# Side-chain requirements for a nanobody against RlpA

An arginine on a strand of the bacterial endolytic peptidoglycan transglycosylase RlpA marked the site examined here, lying where CDR1 and CDR3 of a nanobody converged. Around it were a hydrophobic patch, an asparagine-bearing loop and a helix. Every structure and outcome described came from computational prediction, and binding was never measured.

Target sequence: MTMNIRKLSGLLLLFLLQSCGSAPSASLPISGPAVVSMQQGKASYYGTRHHGRKTASGERFNKNALTAAHRTLPFGSLVRVTNLANQQSIVVRINDRGPYAKGRIIDLSEQAARELNMIRAGVGNVKIEQLK

Starting nanobody: DVQLVESGGGLVQPGGSLRLSCAASGRTSSIFAMGWFRQAPGKEREFIGAIYLSVDETYYALSEKGRFTISRDNSKNTLYLQMNSLRPEDTAVYYCAASLFNLSRSDSAYDYWGQGTLVTVSS

Computed backbone of the complex, before any changes:
């Protein structure tokens, strides 16, 4: 009957338009590991002259590997580091101890700092998230 | 003792797509990271991207972000490289590599290598 068609056109059109505008964020599943812990603070990075020297874990520092120093996280821990200035992030493996300067929570390999655009600044504000 | 075998290379037209596979066998539980490299004629071997196997987190060279995707199958013994919007400059031998200890841009960090698979992008 024609009355049912008129009833549908007004309300359904409004809801359909709102549905078309909502597609982007809902279609992006969160894929990734669980976050075990989170910390905010300052990051810096190792200079080139540290390349080849032993870390606290006993392995040699490789400036091109995605590694970092942390005071307490277990060696081998994977940590997502987010530069809070630009929201860029990278995952690093903890293989060293330190830093011990006040307010500094992580020292990055040179390559990890490059990925976060932190080389020029030298020090930056970060969030770190221990994965799984 | 890890063995890596690449497959899926071939001839493809510009703008096309190709999926490379890397089958891993042997002591695969010891692998920390796997990655893809390529070497074009007369050039140095170039890092494409790699994945941390324990957490399935990927890391890409900036130049390849958006066109290339690294993934794994459910068994996690096969690594894939999905290549889209291919260009003649993507012509290269593509290598799968595995590292027991590191994820790195540097090929020296990788302990095991496949034989390579040739990708040719040409009309």
């Amino acid at each position: 009957m024609t009355m049912n068609i008129r009833k549908l056109s007004g309300l359904l059109l409004l809801f359909l338009l709102q549905s078309c505008g909502s597609a982007p964020s809902a279609s992006l599943p969160i894929s990734g590991p669980a976050v075990v812990s989170m910390q905010q603070g300052k990051a810096s990075y190792y200079g080139t002259r540290h390349h080849g020297r032993k870390t606290a874990s006993g392995e040699r520092f490789n400036k091109n590997a995605l590694t970092a120093a942390h005071r307490t996280l277990p060696f081998g821990s994977l940590v997502r580091v987010t530069n809070l200035a630009n929201q860029q992030s990278i995952v690093v493996r903890i293989n060293d101890r330190g830093p011990y300067a006040k307010g500094r929570i992580i020292d990055l390999s040179e390559q990890a700092a490059r990925e976060l655009n932190m080389i020029r600044a030298g020090v930056g504000n970060v969030k770190i998230e221990q994965l799984k | 003792d890890v063995q890596l075998v690449e497959s899926g290379g071939g001839l493809v037209q510009p703008g096309g797509s190709l999926r490379l596979s890397c089958a891993a066998s042997g002591r695969t539980s010891s692998i920390f990271a796997m990655g893809w490299f390529r070497q074009a004629p007369g050039k140095e071997r170039e890092f494409i991207g790699a994945i941390y196997l324990s957490v399935d987190e990927t890391y890409y060279a900036l130049s390849e972000k958006g066109r290339f995707t690294i993934s794994r199958d459910n068994s996690k013994n096969t690594l894939y490289l999905q290549m889209n919007s291919l260009r003649p400059e993507d012509t290269a031998v593509y290598y799968c590599a595995a590292s027991l200890f590191n994820l790195s841009r540097s090929d020296s960090a990788y302990d095991y290598w496949g034989q390579g698979t040739l990708v040719t992008v040409s009309s």

Residues were numbered sequentially along each chain, without an antibody numbering scheme. Each mutation was made in the baseline, the best nanobody up to that point.

## 1. Y59F

Y59 in CDR2 lay against target L66, I90 and E115 and hydrogen-bonded to the glutamate. With phenylalanine in its place, predicted affinity fell sharply, and the starting design remained the baseline. No reliable pose emerged, but since only the hydroxyl had been removed, its hydrogen bonding probably mattered.

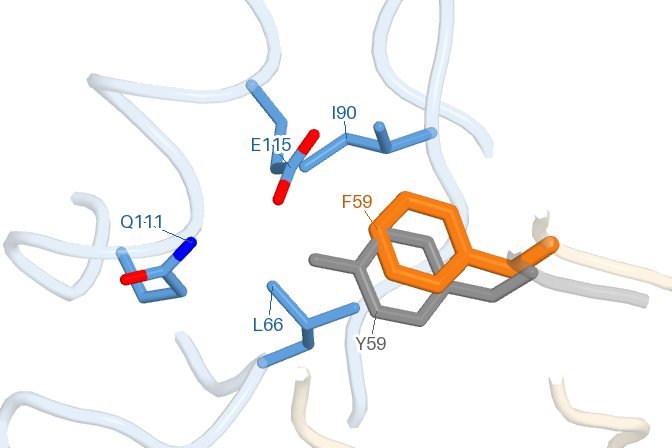
Y59F beside target L66, I90 and E115, with the old side chain gray, the new one orange and target residues blue. Here and below, any dashes link polar atoms that lie close in one sampled model; the discussion ignores those that don't recur across predictions.

## 2. S104N

Asparagine replaced S104 in CDR3, which hydrogen-bonded to the backbone of target loop residue N64. The modelled interface deteriorated severely, and serine was kept. The nanobody could not be placed with confidence, perhaps because the longer amide did not fit so close to the loop.

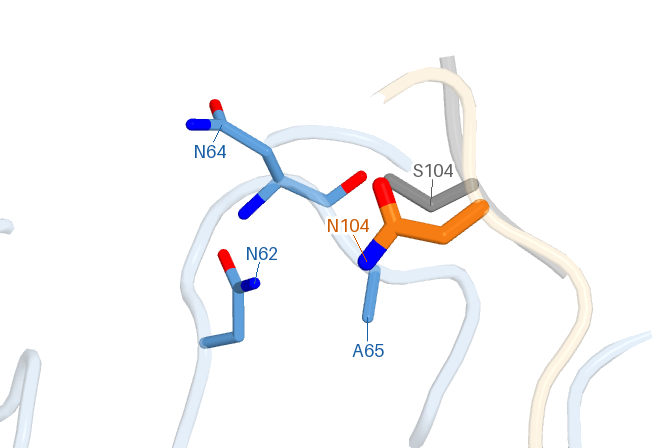
S104N with target N62, N64 and A65.

## 3. E57I

E57 in CDR2, which formed a salt bridge with target R80 and touched target P33 and V91, became isoleucine. Predicted affinity was essentially unchanged, and the baseline retained glutamate. Isoleucine preserved the packing without the salt bridge, suggesting that the charge pair added little or that nonpolar contact compensated for it.

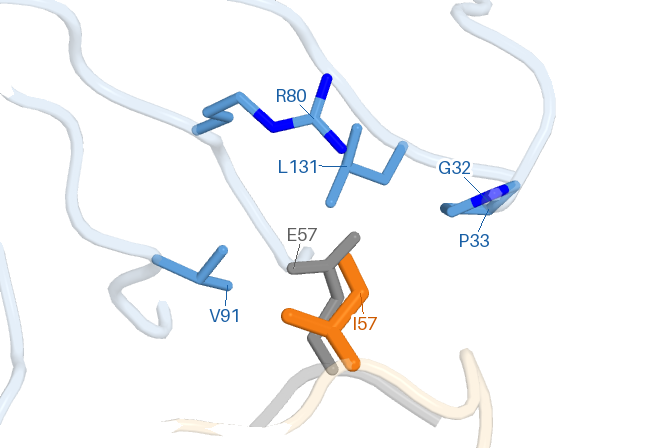
E57I with target P33, R80 and V91.

## 4. R105K

Lysine was substituted for R105, the CDR3 residue that rested on Q111 and paired with E115 in the target helix. Predicted affinity decreased, and the mutation was dropped. The pose was uncertain, but positive charge alone seemed insufficient here.

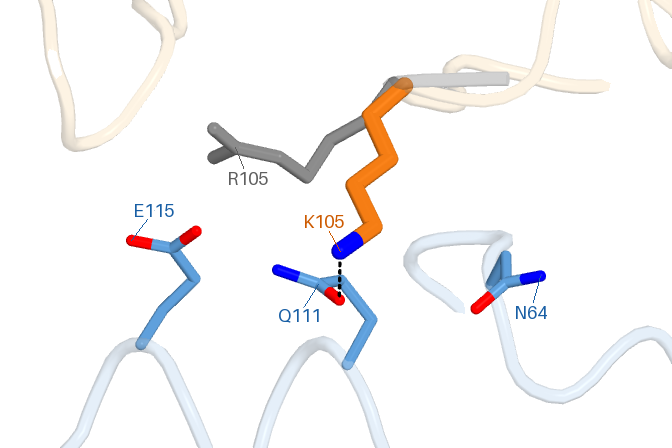
R105K with target N64, Q111 and E115.

## 5. Y59N

Asparagine took the place of binder Y59, whose ring met target L66 and I90 and whose hydroxyl bonded to target E115. The modelled interface deteriorated, so tyrosine stayed. A short amide probably could not match its reach, although without a dependable pose it was unclear why asparagine cost less than phenylalanine.

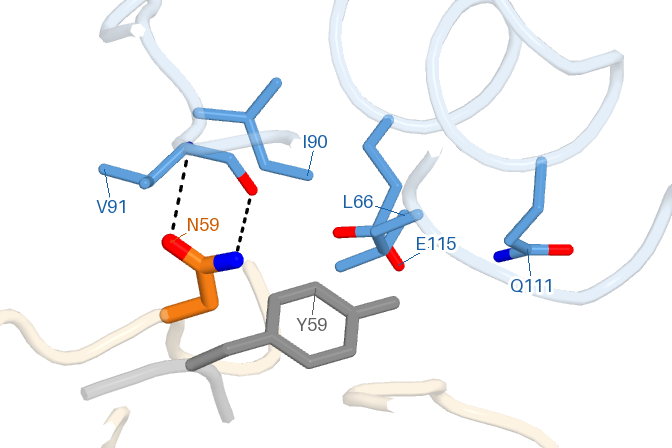
Y59N with target L66, I90, V91 and E115.

## 6. S104L

Binder S104, the partner of the target N64 backbone, was changed to leucine. Predicted affinity fell steeply, leaving the baseline unchanged. No credible complex was obtained, and both added bulk and loss of the hydroxyl were plausible causes.

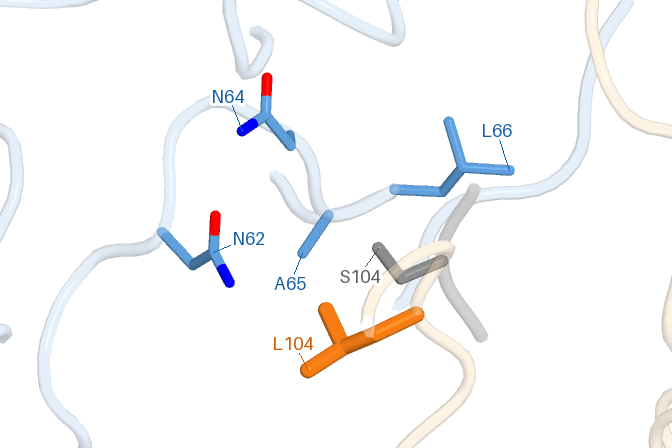
S104L with target N62, N64, A65 and L66.

## 7. N102W

N102 in CDR3 touched target A65 and hydrogen-bonded to R93, the target's strand arginine. With tryptophan there, predicted affinity decreased greatly, and the design was set aside. Its binding mode was unresolved, but the large indole may have been a poor match for this polar position.

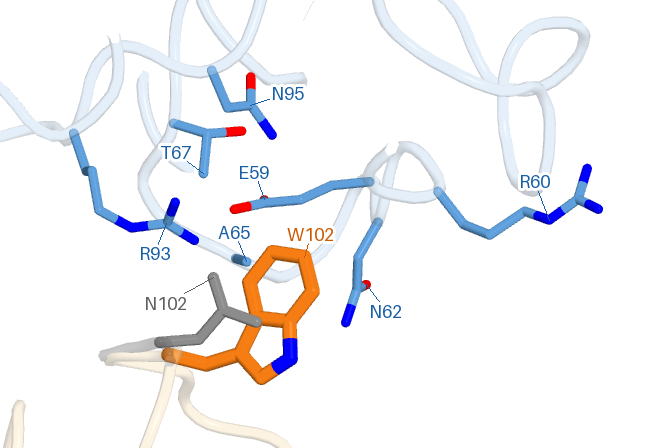
N102W with target E59, A65, T67 and R93.

## 8. Y52W

Y52 in CDR2 packed against target L78 and V91 and hydrogen-bonded to the backbone of the latter. On mutation to tryptophan, predicted affinity fell, and the baseline stood. No trustworthy pose was available, though the wider ring might have crowded the target strands.

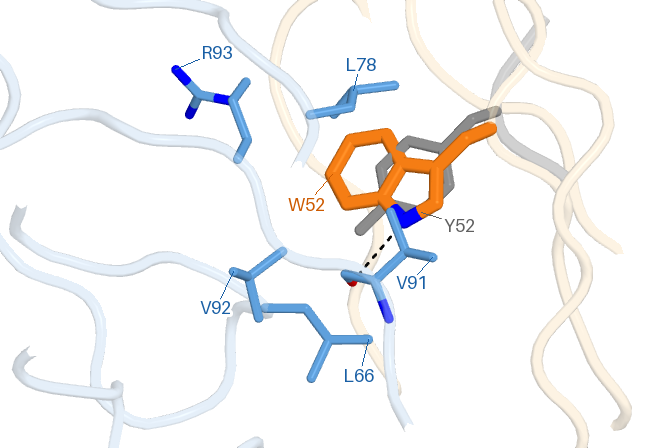
Y52W with target L66, L78 and V91.

## 9. S104R

Arginine was introduced at binder S104, next to the backbone of target N64. The modelled interface deteriorated badly, with no well-defined pose, and serine again remained. Polar, nonpolar and charged replacements had all fared poorly, pointing to their greater size as the likely shared problem.

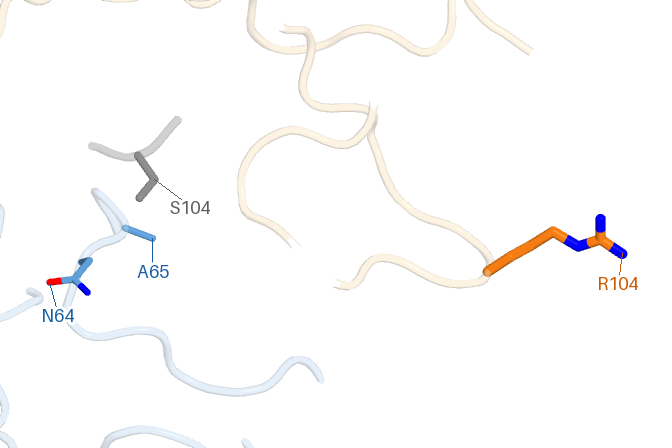
S104R laid onto the earlier design's pose, with target N64 and A65.

## 10. S106D

S106 in CDR3, which only grazed target N64, was mutated to aspartate. Predicted affinity rose, and this design became the baseline. Aspartate made only marginal contact with target N62 and N64. A carboxylate could complement their amides, but such light contacts did not fully explain the gain.

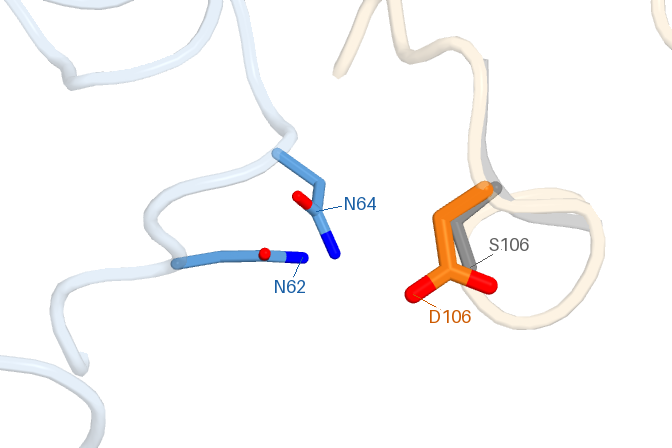
S106D with target N62 and N64.

## 11. Y52L

Leucine replaced binder Y52, which lay on target L78 and V91 and bonded to the V91 backbone. A large decrease in predicted affinity followed, and tyrosine was retained. The complex could not be modelled reliably; leucine's shape may have suited the strand surface poorly despite its hydrophobicity.

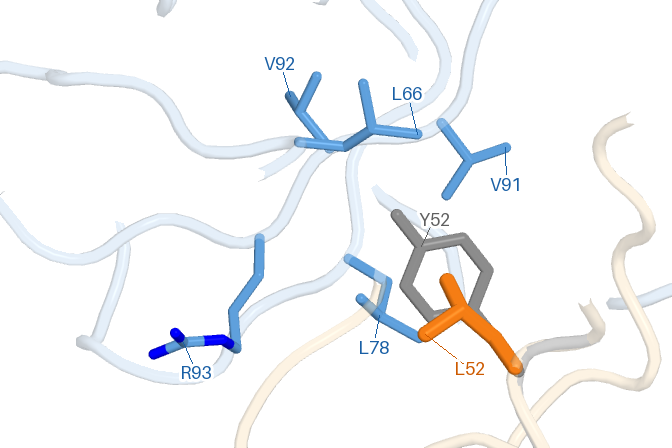
Y52L laid onto the earlier design's pose, with target L66, L78 and V91.

## 12. D106P

Binder D106, in light contact with target N62 and N64, was exchanged for proline. Predicted affinity fell heavily, so aspartate was kept. The pose was indeterminate. Proline restricts the backbone and lacks an amide hydrogen, and so may have distorted CDR3.

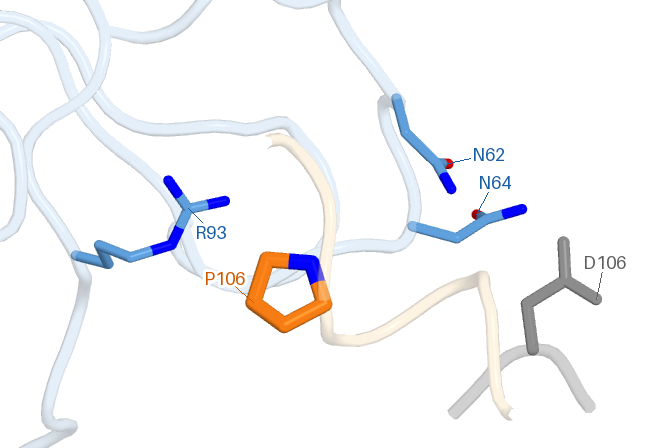
D106P laid onto the earlier design's pose, with target N62, N64 and R93.

## 13. R105Y

Binder R105, which touched target Q111 and formed a salt bridge with target E115, became tyrosine. The modelled interface improved greatly, making S106D/R105Y the baseline. Tyrosine packed against target L66, Q111 and E115 and hydrogen-bonded to E115, while its backbone bonded to that of target N64.

Elsewhere, binder Y59 switched its hydrogen bond from target E115 to the target V91 backbone, and binder D106 gained one to target N62. Binder Y52 lost contact with target L78, as did binder E57 with target P33. The phenol probably suited the site by covering nonpolar surface while still satisfying the glutamate, although the surrounding adjustments may have contributed.

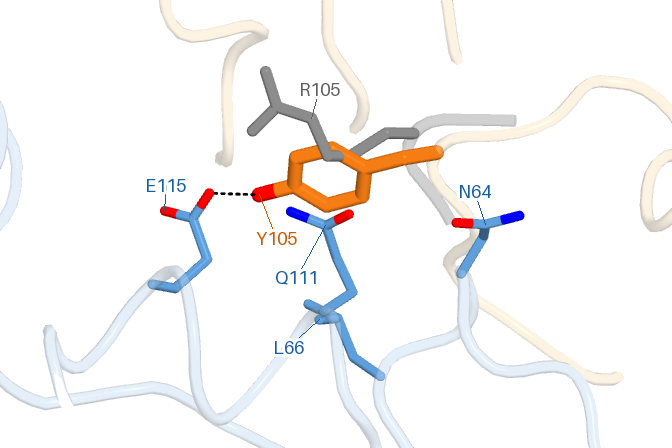
R105Y with target N64, L66, Q111 and E115.

## 14. N102W

On the new baseline, tryptophan again replaced binder N102, which contacted target A65 and bonded to target R93. Predicted affinity decreased sharply, and the mutation was discarded. The indole lay against target E59, N62, A65 and T67, but the R93 bond disappeared and the pose shifted. Binder Y52 regained target L78, while binder D106 lost its bond to target N62. The extra packing apparently could not repay the disrupted polar contacts.

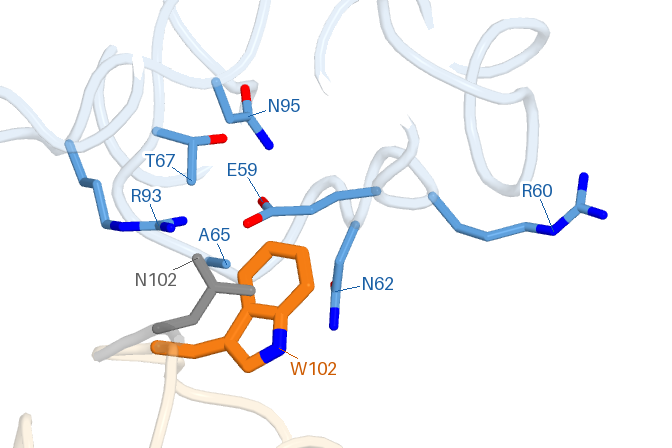
N102W with target E59, N62, A65, T67 and R93.

## 15. F32Y

F32 in CDR1, which rested on target L78 and R93, was mutated to tyrosine. Predicted affinity fell far below the baseline, and phenylalanine stayed. Tyrosine touched the same residues, so the contacts did not explain the loss. Burial of an unpaired hydroxyl was one possibility.

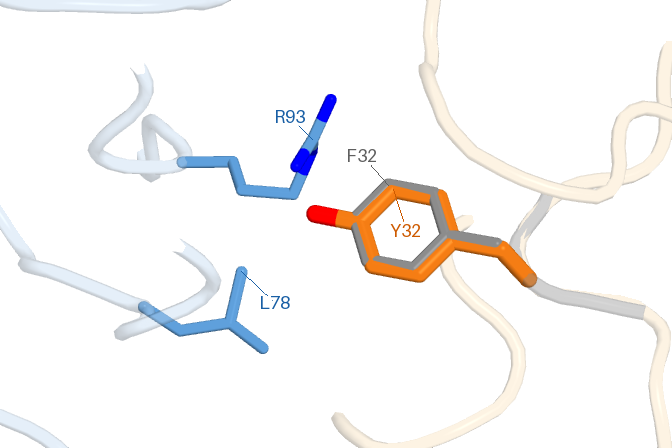
F32Y with target L78 and R93.

## 16. D106T

Threonine replaced binder D106, which by then hydrogen-bonded to target N62 and N64. The modelled interface deteriorated, and the baseline held. Threonine still touched N64 but made neither bond, although binder Y52 recovered contact with target L78. The carboxylate appeared to be the better partner for the loop amides.

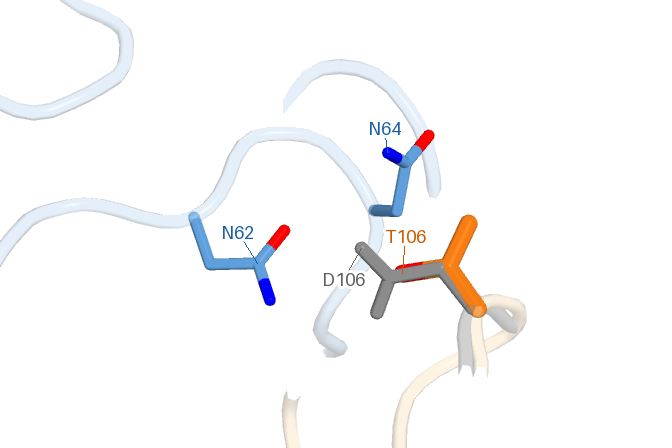
D106T with target N62 and N64.

## 17. Y52I

Binder Y52, now against target L66 and V91 and still bonded to the V91 backbone, was changed to isoleucine. Predicted affinity increased, and the mutation was carried forward. Isoleucine kept only the packing against V91, so the contacts did not account for the gain. Its β-branched shape may have fitted better than leucine or tryptophan, but those were tested before R105Y, and the background could also have mattered.

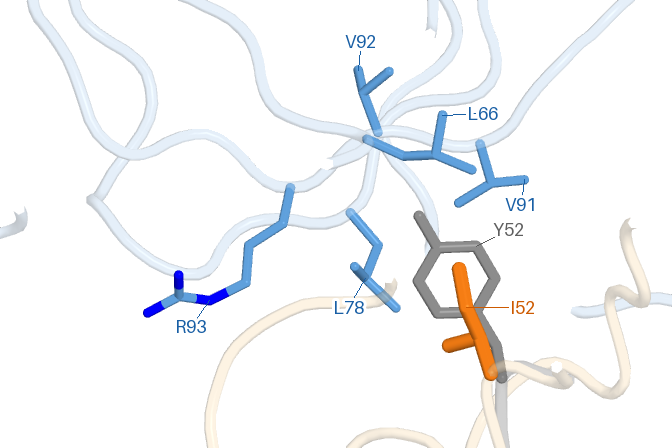
Y52I with target L66, L78 and V91.

## The resulting interface

The best design was Y52I/R105Y/S106D, with a confidently modelled interface and a predicted affinity far above that of the start.

Final nanobody: DVQLVESGGGLVQPGGSLRLSCAASGRTSSIFAMGWFRQAPGKEREFIGAIILSVDETYYALSEKGRFTISRDNSKNTLYLQMNSLRPEDTAVYYCAASLFNLSYDDSAYDYWGQGTLVTVSS

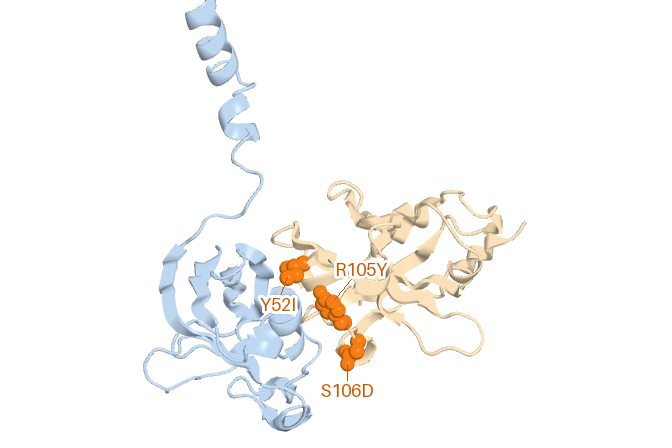
The whole final complex, with the target pale blue, the binder pale orange and side chains that differ from the start as orange spheres.

The predictions favored a CDR3 that followed the target loop closely, with the backbones of binder L103 and Y105 bonded to those of target L66 and N64. Compact polar side chains supported this arrangement: binder N102 bonded to target E59 and R93, while binder S104 and D106 engaged target N62 and N64. Against the target helix, tyrosine at binder position 105 was preferred to either positively charged residue.

Over the hydrophobic patch, the models favored binder F32 against target L78 and R93, and binder Y59, with its hydroxyl, beside target L66, I90 and V91. Isoleucine suited binder position 52, at least alongside Y105, and position 57 tolerated isoleucine in place of its salt-bridging glutamate. The binder changes that the predictions argued against were added bulk at 102 or 104, a hydroxyl on the ring at 32, loss of tyrosine at 59, proline or threonine at 106 and, in the backgrounds tested, leucine or tryptophan at 52.